# An antibody interface on a Clostridium DUF4280 protein

A lone glutamate, next to a lysine, stood out in an otherwise uncharged, cysteine-rich site on the target, a DUF4280 domain-containing protein from Clostridium. The binder was an antibody Fv. All structures here, and all gains, losses and unchanged outcomes, were computed rather than measured.

Target sequence: MGVEYIVRGAVMCCSCGSCPSNIKIPISHGSYVDNVPILNKTDNTTANISTFGICILTEKPCVVSPGQWTDVQEDKLISGNPALTTNSIMFTNCGGIIRFITSGQ

Starting Fv: VH: QVQLQQSGPELVKPGVSVKISCKASGYDFSTYTIYWVKQRPGQGLEWIGWIFPFDGRTKYNEKFKGKATLTADTSSSTASMQLSSLTSEDSAVYFCARTHDNAMDYWGQGTSVTVSS VL: DIVLTQSPASLAVSLGQRATISCRASESAYYDGTDYLNWYQQKPGQPPKLLIYRASNLESGIPARFSGSGSRTDFTLTINPVEADDVATYYCQQLVGLPVTFGSGTKLEIK

Binder residues carry the prefix HC (heavy chain) or LC (light chain), and unprefixed residues belong to the target. Numbering is sequential along each chain.

In the starting model, CDR-H1 and CDR-H2 covered the target's strand residues C13 and I101 and the loop from S15 to P20. The LC lay across I54, K60, P61 and V63. Both chains met the glutamate, E59: HC K59 through a salt bridge, and LC L98 through packing and a backbone hydrogen bond.

## The HC loops around target P20 and I101

HC W50Q with HC D101I was predicted to impair binding. In CDR-H2, the tryptophan had rested against S18 and I56, whereas glutamine only grazed I56. The CDR-H3 isoleucine offered little in return, just brushing C19. Losing the broad indole surface was the likelier cause, although the edits were not separated. The starting design remained the parent sequence.

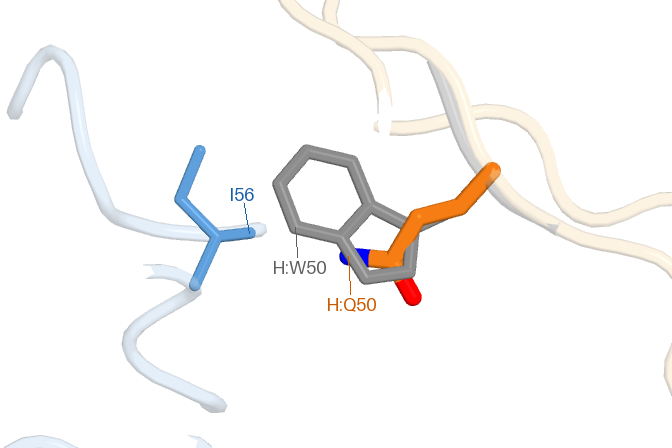
HC W50Q near target I56, with the old binder laid onto the new pose (old side chain gray, new one orange, target residues blue). Throughout, dashed lines are the polar contacts of just the one model drawn; the discussion ignores those that don't recur across predictions.

The mutant combining HC F52L, HC F54Y and LC G97N scored above the parent sequence and replaced it. HC F52 had touched C13, P20 and I101, and the smaller leucine kept only P20. HC Y54 preserved an aromatic contact with I101 while adding a hydroxyl, and LC N97 lightly touched T58, E59 and K60 from CDR-L3. No single edit could be credited, but a shorter list of contacts at one position evidently did not rule out a better design.

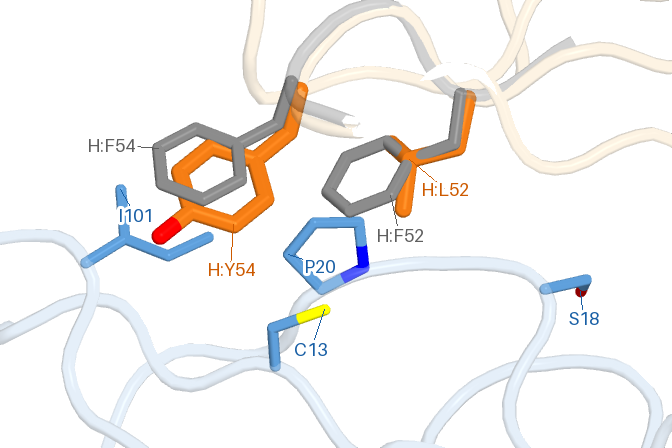
HC F52L and HC F54Y with target C13, S18, P20 and I101.

HC S30I, made alone, was predicted to improve binding and was carried forward. This CDR-H1 serine had no steady partner, while isoleucine reached I101. The gain probably came from bringing two branched hydrocarbon side chains together and shielding them from water.

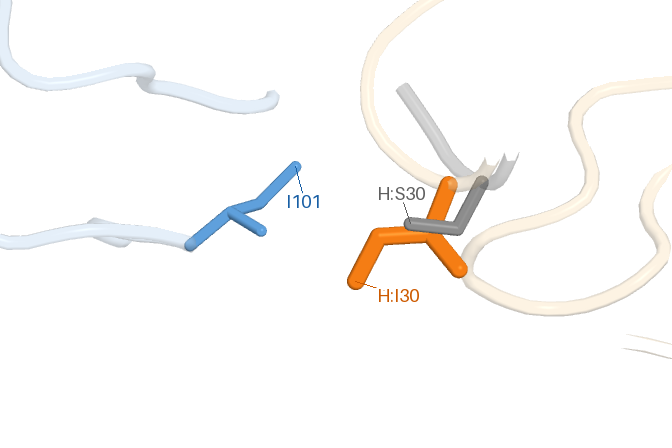
HC S30I beside target I101.

Pairing HC L52Y with LC L95I was predicted to be severely damaging, and neither was kept. Tyrosine retained P20 and added C13, while the CDR-L3 isoleucine met I54 as leucine had. These contacts did not explain the drop. A polar hydroxyl in a tight space, or branching near the LC backbone, might have been responsible.

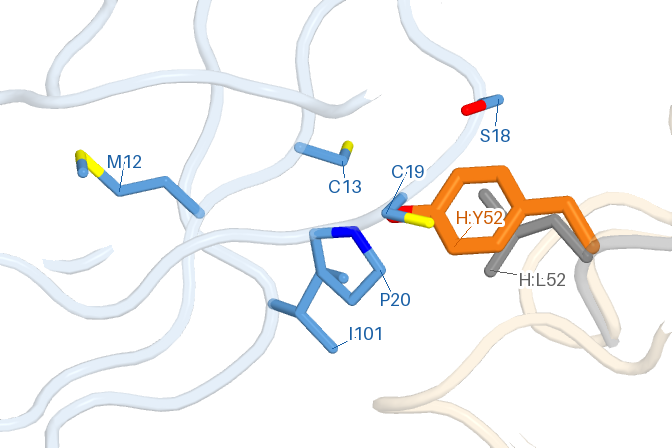
HC L52Y among target C13, S18, C19, P20 and I101.

HC T31W, HC L52I and LC Y36K together scored far below the parent sequence. The replaced residues had lain against V11, P20 and P61, respectively, but the mutant could not be placed reliably on the target, so its contacts were unknown. Tryptophan may have crowded the strand, and lysine removed an aromatic ring of the kind that suits proline.

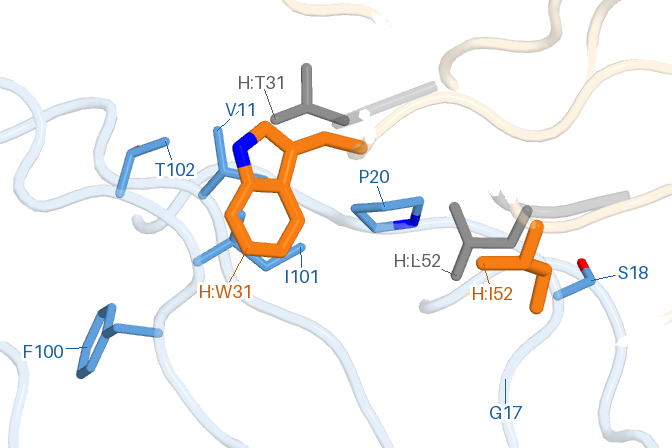
HC T31W and HC L52I, laid onto the earlier design's pose, near target V11, P20 and I101.

## CDR-L3 and the HC along the target's loops

HC H100L with LC L98K was predicted to be tolerated, leaving the parent sequence in place. The histidine had only skimmed N22, whereas leucine settled against P20 and S21, and its CDR-H3 neighbours gained contacts too. LC K98 kept the backbone hydrogen bond to E59 and added a salt bridge, but gave up I54. Meanwhile HC K59 lost its own bridge to E59, suggesting that one lysine had merely displaced another.

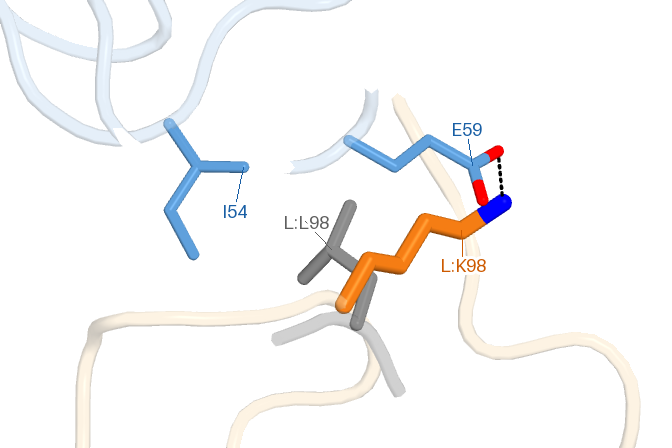
LC L98K with target I54 and E59.

The combination of HC R57G and LC L98V was predicted to impair binding and was dropped. The CDR-H2 arginine had hydrogen-bonded to the backbone of C14, S15 and G17, while glycine made no lasting contact. Valine preserved the leucine's contacts with I54 and E59. The cost therefore probably lay with the arginine, whose guanidinium group is well suited to a loop's exposed carbonyls.

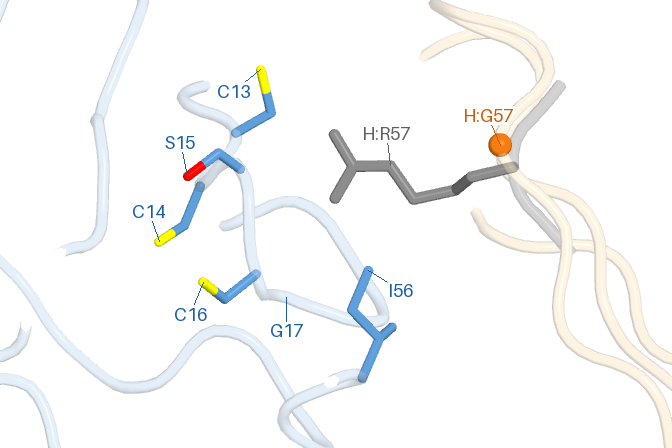
HC R57G beside target C14, S15, G17 and I56.

A mutant bearing HC L52W and LC D32L scored far below the parent sequence. Tryptophan spread from P20 onto C13 and C19, and the CDR-L1 leucine stayed on V63 as aspartate had. Elsewhere, LC L98 lost its backbone hydrogen bond to E59. The large ring may have shifted the whole Fv, though the LC edit could equally have done the harm.

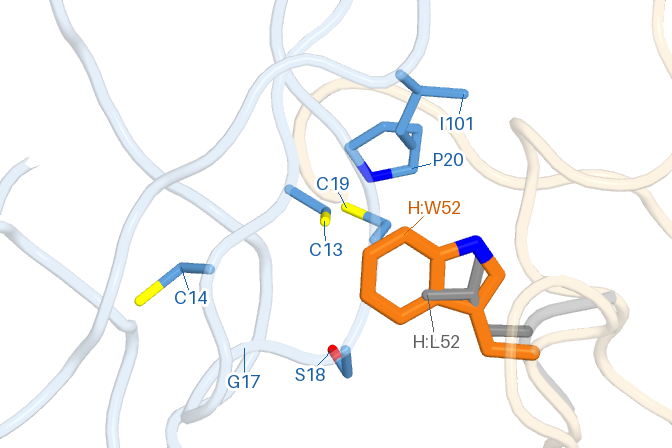
HC L52W among target C13, C19, P20 and I101.

HC T99D plus LC L98E was predicted to be advantageous, and both entered the parent sequence. In CDR-H3, aspartate turned a glancing touch on C19 into steady packing. LC E98 kept the I54 and E59 contacts, including the backbone bond, despite bringing like charges together. LC N97 gained a hydrogen bond to K60, while LC L95 and LC V96 loosened from I54 and P61. Nearby lysines may have eased the repulsion, but the contacts gave no clear account of the gain.

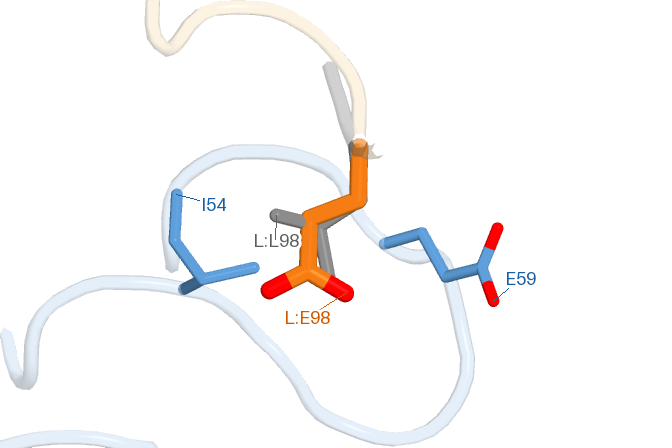
LC L98E with target I54 and E59.

## The LC loops around target K60 and P61

Together, HC Y54T, HC K59Q and LC V96Y were predicted to be damaging and were not retained. HC Y54 had by then been touching both C13 and I101, and threonine held only I101. Glutamine traded the E59 salt bridge for contact with I56. The LC tyrosine lay against K60 and P61, which valine had scarcely reached, but LC Y31 and LC N97 lost their hold on K60. The new packing apparently failed to repay these losses.

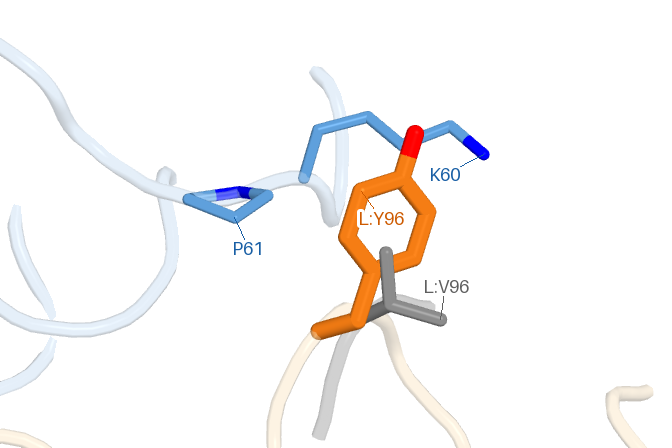
LC V96Y beside target K60 and P61.

LC A29L with LC V96D scored about level with the parent sequence, which stayed unchanged. Neither alanine nor leucine at LC position 29 engaged the target. Aspartate replaced the valine's faint contacts with a salt bridge and a backbone hydrogen bond to K60, while the bond from LC N97 to K60 disappeared. That exchange, or an indirect cost of the leucine, may have offset the charge pairing.

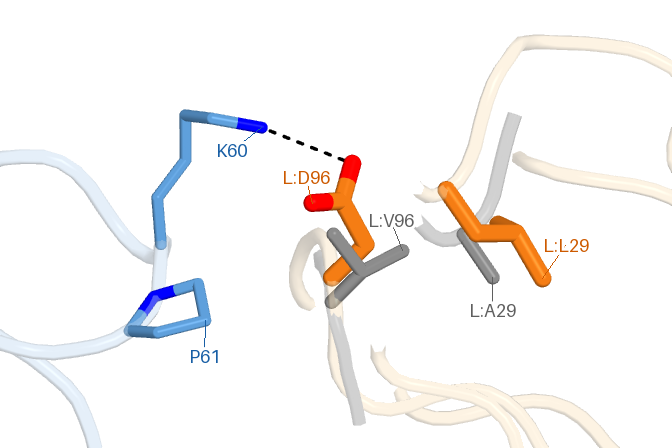
LC V96D and LC A29L, shown with target K60 and P61.

## The strand patch and the loop from K60 to V63

HC T31W, HC Y54S and HC D99M were predicted to impair binding severely and were discarded. The original side chains had covered V11, C13, I101 and C19, and no trustworthy arrangement of the mutant complex emerged. HC T31W had now appeared in two such mutants, casting suspicion on bulk beside V11 without isolating it.

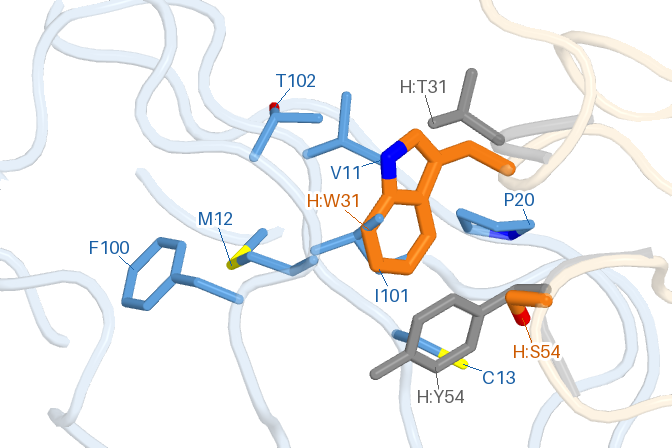
HC T31W and HC Y54S, laid onto the earlier design's pose, near target V11, C13 and I101.

On its own, LC D32Y was predicted to be tolerated, though it was not adopted. Tyrosine leaned on V63 just as aspartate had. This CDR-L1 position thus seemed neither to require a negative charge nor to reward a larger surface.

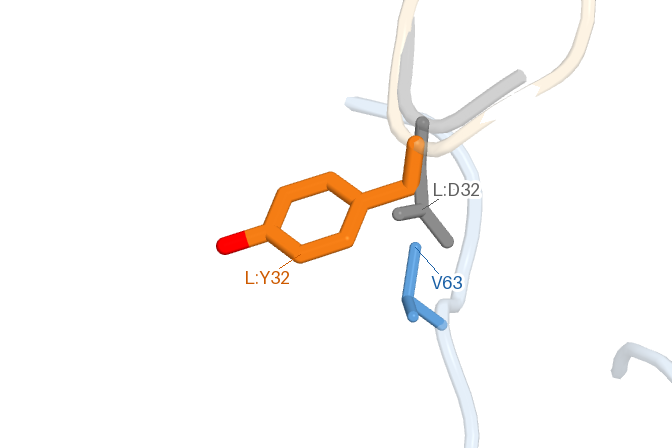
LC D32Y beside target V63.

With HC Y54R and LC D32L, the design scored far below the parent sequence. Arginine kept I101 but lost C13, placing a charge by a nonpolar patch. The leucine only grazed V63 and N93, and LC Y31 also slipped off V63. Either edit could have mattered: both mutants containing LC D32L fared very badly, although tyrosine had been accepted there.

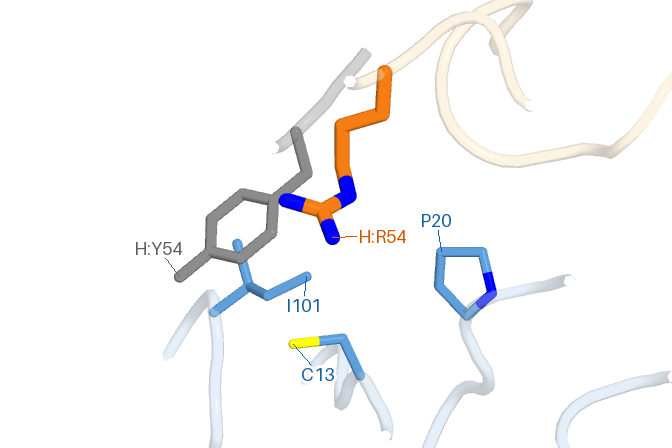
HC Y54R with target C13, P20 and I101.

HC T33F combined with LC Y31Q was predicted to be highly damaging and was set aside. The threonine had hydrogen-bonded to the S18 backbone and nestled against C19, while the tyrosine had spanned K60, P61 and V63. The mutant's placement was too uncertain to interpret. Plausibly, phenylalanine was too bulky and lacked the needed hydroxyl, while glutamine could not replace a flat ring.

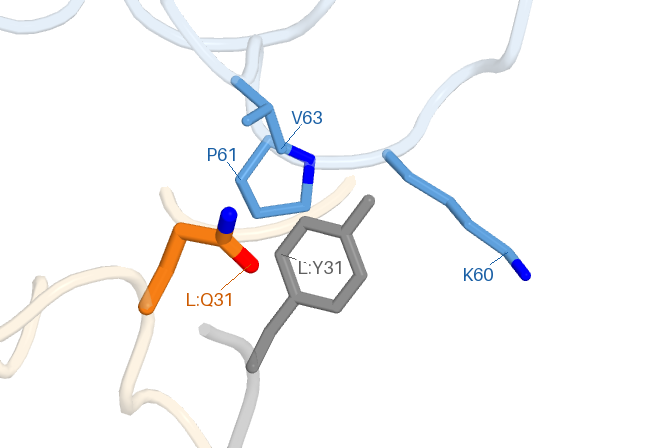
LC Y31Q near target K60, P61 and V63.

HC F29L with LC V96D was predicted to improve binding, and both edits were kept. HC position 29, in CDR-H1, had no stable target contact before or after. The aspartate again formed a salt bridge and a backbone hydrogen bond with K60 as LC N97 let go. Since those same changes had been neutral alongside LC A29L, the companion edits presumably made the difference, perhaps through loop shape.

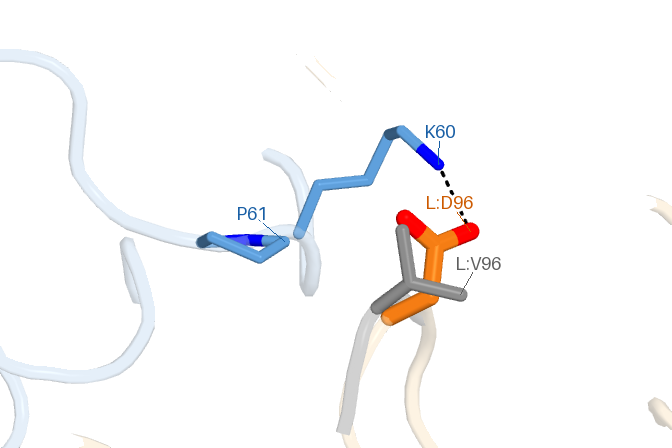
LC V96D beside target K60 and P61.

## The interface as a whole

That mutant was the best overall, scoring far above the start with a confidently modelled interface. It carried HC F29L, HC S30I, HC F52L, HC F54Y, HC T99D, LC V96D, LC G97N and LC L98E.

Final Fv: VH: QVQLQQSGPELVKPGVSVKISCKASGYDLITYTIYWVKQRPGQGLEWIGWILPYDGRTKYNEKFKGKATLTADTSSSTASMQLSSLTSEDSAVYFCARDHDNAMDYWGQGTSVTVSS VL: DIVLTQSPASLAVSLGQRATISCRASESAYYDGTDYLNWYQQKPGQPPKLLIYRASNLESGIPARFSGSGSRTDFTLTINPVEADDVATYYCQQLDNEPVTFGSGTKLEIK

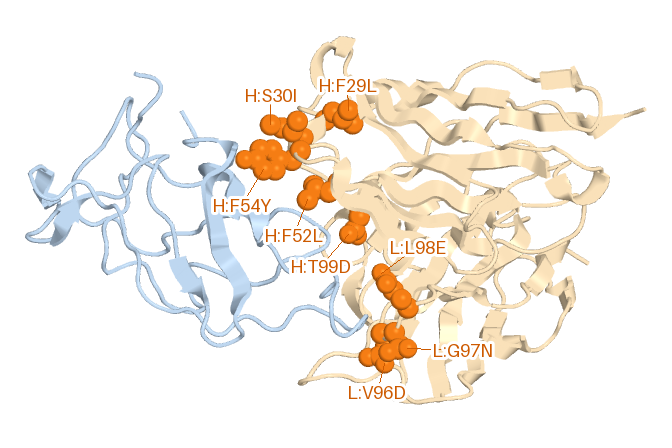
The whole final complex, with the target pale blue, the binder pale orange and side chains that differ from the start as orange spheres.

Over the strands and the cysteine-rich loop, the predictions favored nonpolar surfaces matched in size to the space: HC L52 on P20, an aromatic HC Y54 on I101, and HC W50 across S18 and I56. Isoleucine at HC position 30 was the only gain shown in isolation, although its I101 contact did not persist in the final model. HC T33 and HC R57 supplied hydrogen bonds to the target's backbone, while the small HC T31 and HC D99 fitted against V11 and C19.

Around E59 and K60, the predictions favored keeping the aromatic LC Y31 and LC Y36 on P61, with complementary charges at HC K59 and LC D96. LC position 98 held its backbone bond to E59 with varied side chains.

The predictions disfavored bulky rings at HC positions 31, 33 and 52, loss of the ring at HC positions 50 and 54, removal of HC R57, and leucine at LC position 32. Each of these warnings came from mutants with several edits, so none was established alone.